# Antibody swaps against the sulfur carrier protein from Tatumella

Target sequence: MQIKVNDNVISVESSCPVNRLLHTLSVAVQGTALAVNERIIPASEWAGYRLQENDDVVIFQVIAGG

Starting antibody Fv, numbered sequentially along each chain: VH: EVQLVQSGAEVKKPGASVKVSCKASGYSFGDYKIHWVRQAPGQGLEWIGYILPGERLITYRRKFQGRVTMTADTSTSTVYMELSSLRSEDTAVYYCARETDYGPQPGALQYWGQGTLVTVSS VL: DVQVTQSPSSLSASVGDRVTITCRSSQSIYLFNSKNPLSWYLHKPGKAPQLLIYEASTRASGVPDRFSGSGSGTDFTLTISSLQPEDFATYYCQQSGIVTLTFGQGTKVEIK

The two are predicted to dock like this:
């Protein structure tokens, strides 16, 4: 399936969980925030959140991650 | 020993397609990203995209979106890059490269294929 | 889109010289905490590129001690402390973004 990450189209396996996406993109878990379709997904939900076709993912850093 | 062996040189006409292969050995094929990088005559290195075969994660540089297709065959440990609608500007040496064995840092390209010259001329 | 720009585009030097090449990225990117995903390569005509430095300052296996990398955030430097005959080549920096990779335009180091 295709999704968009920070305005870049990528192909991933169907129903890819967010935590697996972050691992394969080598994104640090600490200090990272993530939104899917303009909704923030808490880190506690990343393992269970399954991405869908044409999801718009935005990954960004938070200054006071702690 | 990690090795990447690419297919031989190709001569193509404008508008054709080329499919370059990269046979990997010496490591667990599905576990590492294979990147494609090209260098046109007199130009610098240009990243095209990557495939992570075990996850079927595929990313193309936006410039190549719609013209490039990357695939993998796990039974032969081979990745392929196909570039369509060729133009003279696509004349280049094309490299496949695997990321380093790292603890913390991905995206560093430690192992390279020998390069494949693709010439696009009328 | 992260852009990386090298300086200078070319230089002439003699064996034994100290050479400094800079790389500037348009924005800072974090992978795995505060690490700087910036790599340096040596490239000679007819050969594949060779990884010299990754994570801004870590030498790749087998790379001589005369090569060192430094910098963080957006400004990075490759230094060759004493240039050897085999070091005349083109050098590239490369930043790893979250999704994409970007190479600098290259710095050609020529014999004086």

All structures and binding outcomes here are computed predictions, not measurements.

## Heavy-chain P106 to S

Swapping P to S at heavy-chain position 106, in CDR-H3, has a neutral predicted effect. Proline's packing against target S26 disappears, but heavy-chain Q105 now rests on that residue and hydrogen-bonds to its backbone, which may compensate. The starting design remains the reference, the best design so far and the parent of the next mutant.

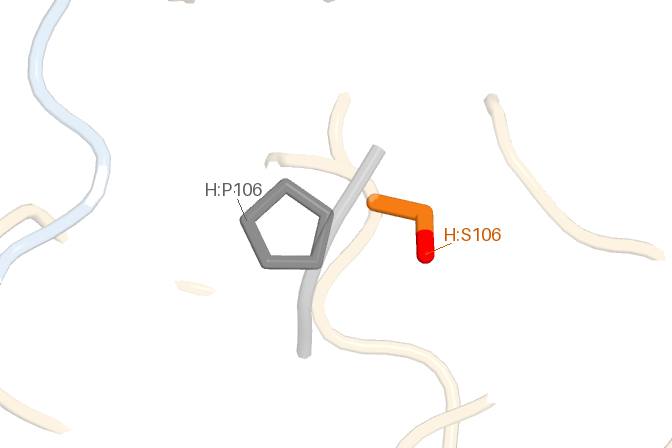
Heavy-chain P106 to S, with the old side chain (gray) overlaid on the new (orange) in the mutant's pose and no target residue (otherwise blue) near enough to draw. Dashes in these pictures mark polar contacts in a single prediction; the text counts only contacts that most of the models share.

## Heavy-chain I58 to Y, light-chain I98 to Y

This mutant takes I to Y at both heavy-chain position 58 and light-chain position 98, and the predicted effect is strongly negative. In the reference, heavy-chain I58 pairs its backbone with target S11, while light-chain I98 lies against target I59. The mutant cannot be placed reliably, so neither tyrosine can be singled out.

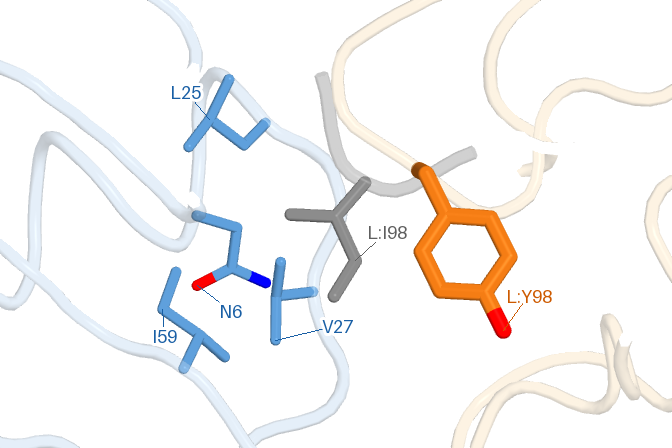
Light-chain I98 to Y, overlaid on the reference pose near target N6, L25, V27 and I59.

## Light-chain L31 to W and I98 to R

For light-chain L to W at position 31 with I to R at position 98, the predicted effect is neutral. Where leucine only grazes target S26 and A28, tryptophan packs against target L25 and V27 and hydrogen-bonds to the L25 and S26 backbones. Arginine gives up the contact with target I59, and light-chain T100 settles against target N8. Gains and losses may cancel, and neither swap is kept.

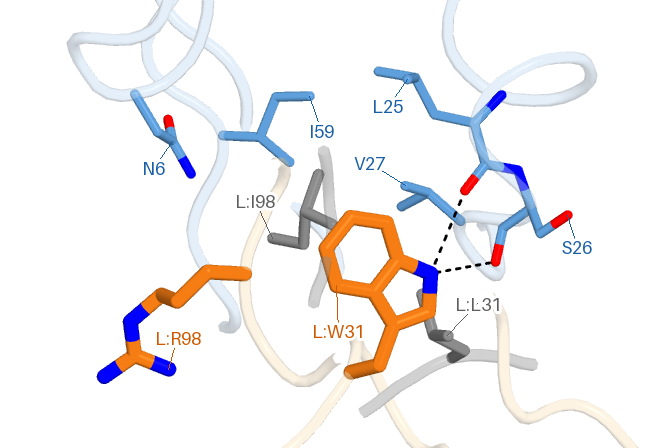
Light-chain L31 to W and I98 to R, with target L25, S26, V27 and I59.

## Heavy-chain T59 to L, light-chain I98 to V

Combining T to L at heavy-chain position 59 with I to V at light-chain position 98 has a negative predicted effect. The original residues touch target I10 and I59, respectively. Losing a hydroxyl or shortening a hydrophobic side chain could each matter, but the mutant's pose is uncertain.

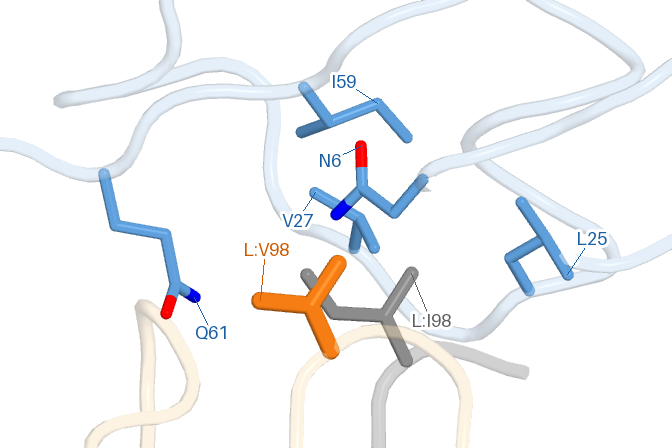
Light-chain I98 to V, near target L25, V27, I59 and Q61.

## Heavy-chain L52 to W, light-chain L31 to N

With L to W at heavy-chain position 52 and L to N at light-chain position 31, the predicted effect is negative. Heavy-chain L52 sits against the target helix at T24, and light-chain L31 skims the following loop. Tryptophan may crowd the helix, although no dependable pose supports this.

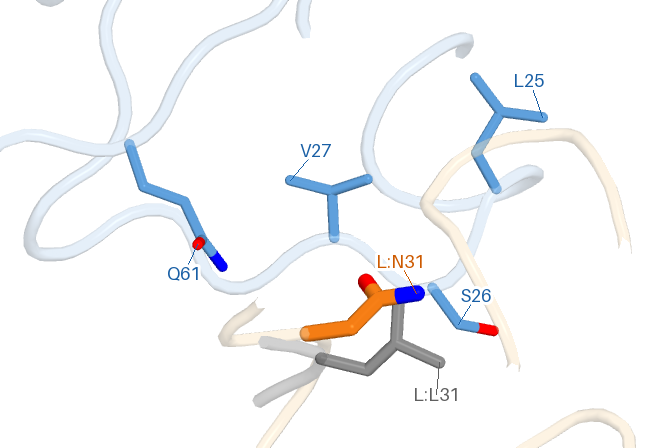
Light-chain L31 to N, beside target L25, S26, V27 and Q61.

## Light-chain V99 to R

The single swap of V to R at light-chain position 99 has a strongly negative predicted effect. This CDR-L3 valine nestles against target strand residues V5 and N8. The mutant's placement is unresolved, but a long, charged side chain plausibly fits poorly where a compact, nonpolar one sits.

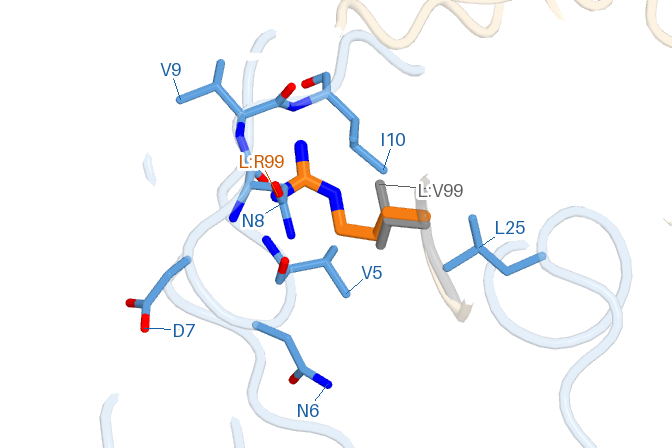
Light-chain V99 to R, overlaid on the reference pose near target V5, N8 and I10.

## Heavy-chain K33 to L, light-chain I98 to V

Here K to L at heavy-chain position 33 accompanies I to V at light-chain position 98, and the predicted effect is strongly negative. Lysine donates a hydrogen bond to the target T24 backbone, which a leucine side chain cannot do, and valine has less reach toward target I59. Without a reliable pose, both explanations remain inferences.

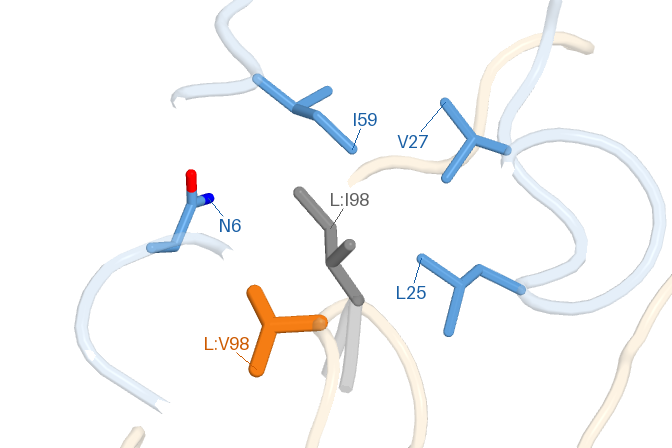
Light-chain I98 to V, overlaid on the reference pose near target N6, L25, V27 and I59.

## Heavy-chain L57 to I, light-chain T100 to R

Swapping L to I at heavy-chain position 57 and T to R at light-chain position 100 gives a negative predicted effect. The leucine bridges target I10 and T24, while the threonine brushes target N8. Altered branching or added bulk could disturb the fit, but the mutant's model is too uncertain to tell.

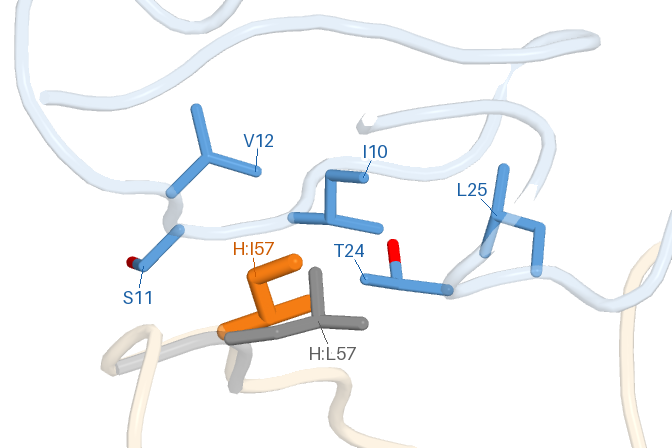
Heavy-chain L57 to I, overlaid on the reference pose near target I10, V12 and T24.

## Heavy-chain I58 to W

For I to W at heavy-chain position 58, in CDR-H2, the predicted effect is positive. Tryptophan keeps the backbone pairing with target S11 and adds packing against it. Heavy-chain T59 gains a hydrogen bond to the target V9 backbone and light-chain V99 reaches target I10, while heavy-chain L52 and E55 stop packing against target T24. A closer fit along the strand appears to outweigh those losses. This mutant becomes the reference.

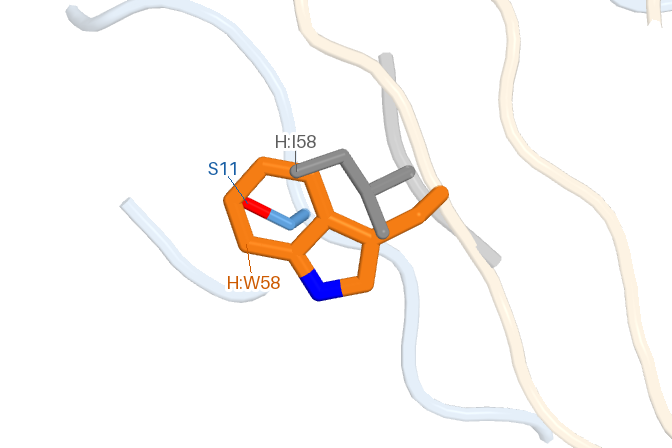
Heavy-chain I58 to W, beside target S11.

## Heavy-chain Y102 to E, light-chain N33 to K

Together, Y to E at heavy-chain position 102 and N to K at light-chain position 33 have a positive predicted effect. Neither position, in CDR-H3 and CDR-L1 respectively, contacts the target consistently before or after. Light-chain D1 gains a hydrogen bond to target N8, but the contacts offer no direct explanation. Both swaps carry forward.

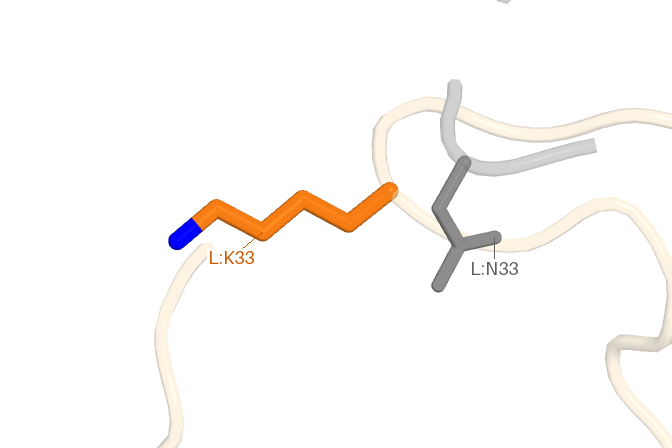
Light-chain N33 to K, with no target residue near enough to draw.

## Light-chain Y30 to D

Changing Y to D at light-chain position 30, in CDR-L1, has a positive predicted effect. Tyrosine lies against target Q61 and I63 and hydrogen-bonds to Q61 through its backbone, whereas aspartate hardly reaches Q61. Light-chain I98 gains packing with target L25, but the hydrogen bonds from light-chain D1 to target N8 and light-chain F32 to target S26 vanish. These contacts explain the gain poorly, though removing the ring may let neighboring loops settle. The swap joins the reference.

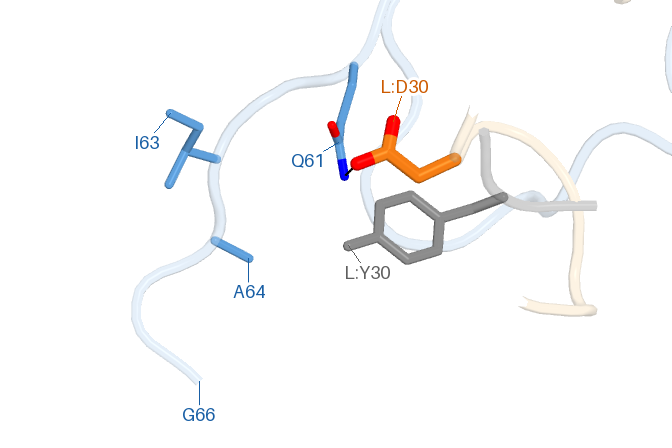
Light-chain Y30 to D, with target Q61, I63, A64 and G66.

## Heavy-chain E55 to F, light-chain T100 to S

When E to F at heavy-chain position 55 is paired with T to S at light-chain position 100, the predicted effect is strongly negative. Phenylalanine packs against target R20 and T24, which glutamate only skims. Serine, like threonine, grazes target N8, and light-chain I98 loses target V27. Removing a negative charge near target R20 may be costly, but that swap is not tested alone.

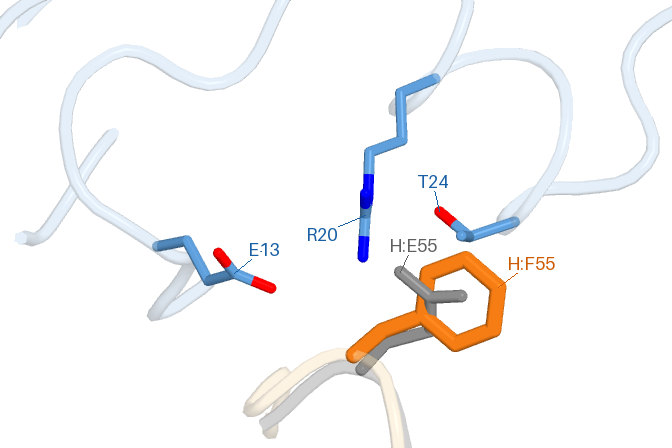
Heavy-chain E55 to F, with target E13, R20 and T24.

## Heavy-chain K33 to Y

On its own, K to Y at heavy-chain position 33, in CDR-H1, has a strongly negative predicted effect. Tyrosine still hydrogen-bonds to the target T24 backbone, and heavy-chain R56 and W58 gain contacts with target S11 and Q2, respectively. However, heavy-chain L57 loses target V12, and light-chain I98 loses target L25 and V27. Lysine's flexibility and positive charge probably suit the carbonyls at this helix end better than a rigid ring does.

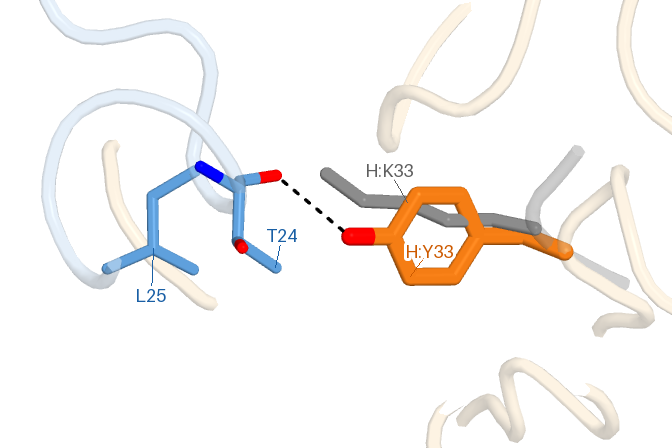
Heavy-chain K33 to Y, beside target T24 and L25.

## Heavy-chain T59 to M

The predicted effect of T to M at heavy-chain position 59 is strongly negative. Methionine touches target N8 and I10 but lacks threonine's hydrogen bond to the target V9 backbone. The pose shifts: heavy-chain W58 gains packing with target Q2, V9 and I10, while heavy-chain L57, heavy-chain R62 and light-chain I98 lose target I10, D7 and L25, respectively. The small hydroxyl-bearing side chain likely holds the strand in register, consistent with the earlier leucine mutant.

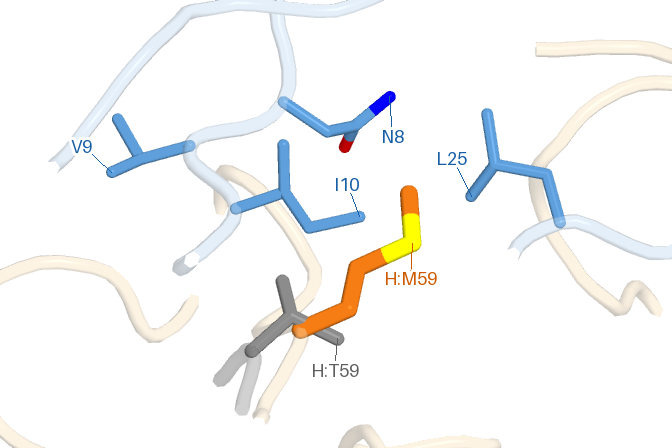
Heavy-chain T59 to M, with target N8, V9, I10 and L25.

## Light-chain F32 to L and G97 to D

In the light chain, F to L at position 32 plus G to D at position 97 has a positive predicted effect. Leucine preserves the packing with target S26, and position 97 makes no lasting contact either way. Light-chain K33 now pairs its backbone with target S26 and takes over target V27 from light-chain I98. CDR-L1 may follow this target loop more closely, though the responsible swap is unknown. Both enter the reference.

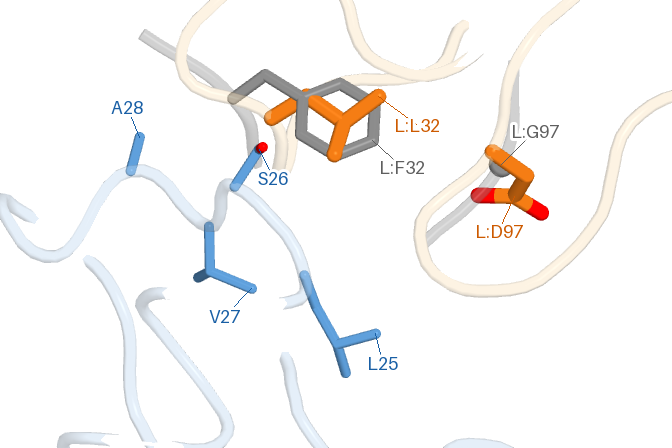
Light-chain F32 to L and G97 to D, with target L25, S26, V27 and A28.

## Light-chain D30 to K

Swapping D to K at light-chain position 30 leaves the predicted effect neutral. Lysine lies more fully against target Q61, while light-chain I98 loses target I59. Since opposite charges fare alike, the earlier gain here probably reflects removal of tyrosine. The reference keeps aspartate.

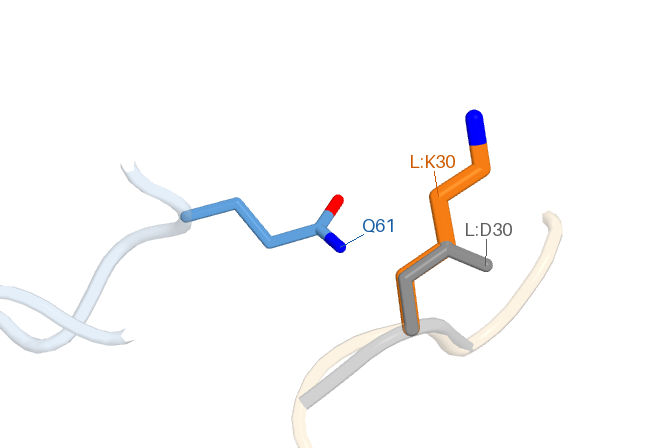
Light-chain D30 to K, beside target Q61.

## Light-chain I98 to L and V99 to M

With light-chain I to L at position 98 and V to M at position 99, the predicted effect is strongly negative. In the reference, the isoleucine meets target I59 and the valine meets target V5, N8 and I10. Both replacements are hydrophobic, suggesting that shape matters, but the mutant yields no trustworthy pose.

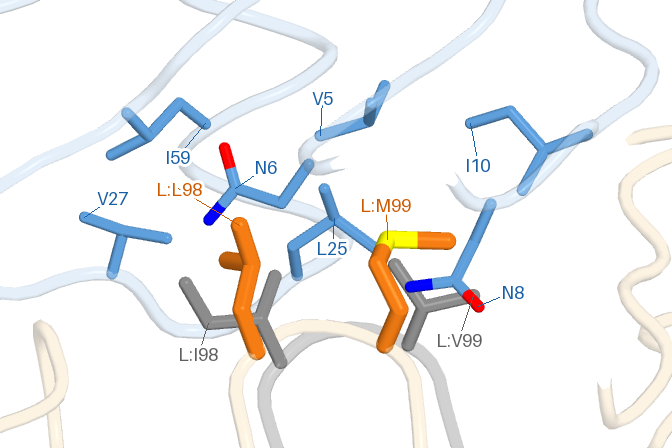
Light-chain I98 to L and V99 to M, near target V5, N8, I10 and I59.

## The combined swaps

The best design overall is: VH: EVQLVQSGAEVKKPGASVKVSCKASGYSFGDYKIHWVRQAPGQGLEWIGYILPGERLWTYRRKFQGRVTMTADTSTSTVYMELSSLRSEDTAVYYCARETDEGPQPGALQYWGQGTLVTVSS VL: DVQVTQSPSSLSASVGDRVTITCRSSQSIDLLKSKNPLSWYLHKPGKAPQLLIYEASTRASGVPDRFSGSGSGTDFTLTISSLQPEDFATYYCQQSDIVTLTFGQGTKVEIK

It carries heavy-chain W58 and E102 with light-chain D30, L32, K33 and D97. Relative to the start, the predicted effect is strongly positive, and the interface is modelled with confidence.

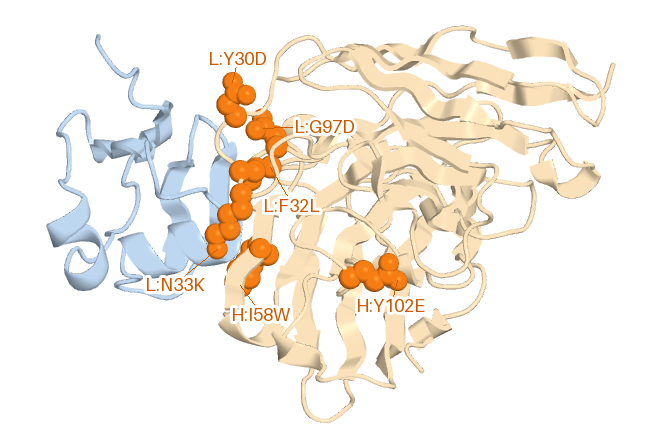
The final complex, with the target pale blue, the binder pale orange and side chains that differ from the start as orange spheres.

## What the predictions favor

Along the target strand from V9 to V12, the predictions favor heavy-chain L57 for hydrophobic packing, W58 for a broad ring over the backbone pairing with target S11, and T59 for a small hydrogen-bonding side chain. On either side, heavy-chain R56 forms a salt bridge with target E13, and heavy-chain R62 bonds to the target D7 backbone. At target T24, they favor a flexible, positive donor at heavy-chain position 33 and, less certainly, glutamate at heavy-chain position 55.

In the light chain, they favor compact, nonpolar V99 against target V5, N8 and I10. Light-chain I98 covers target I59, though no swap isolates its contribution. Light-chain positions 31 to 33 follow the target loop from S26 to A28 through packing and backbone hydrogen bonds, and light-chain position 30 does better with aspartate or lysine than with tyrosine.

The clearest things to avoid are arginine at light-chain position 99, tyrosine at heavy-chain position 33 and methionine at heavy-chain position 59. Added packing alone does not reliably improve predicted binding, particularly when it replaces a polar group.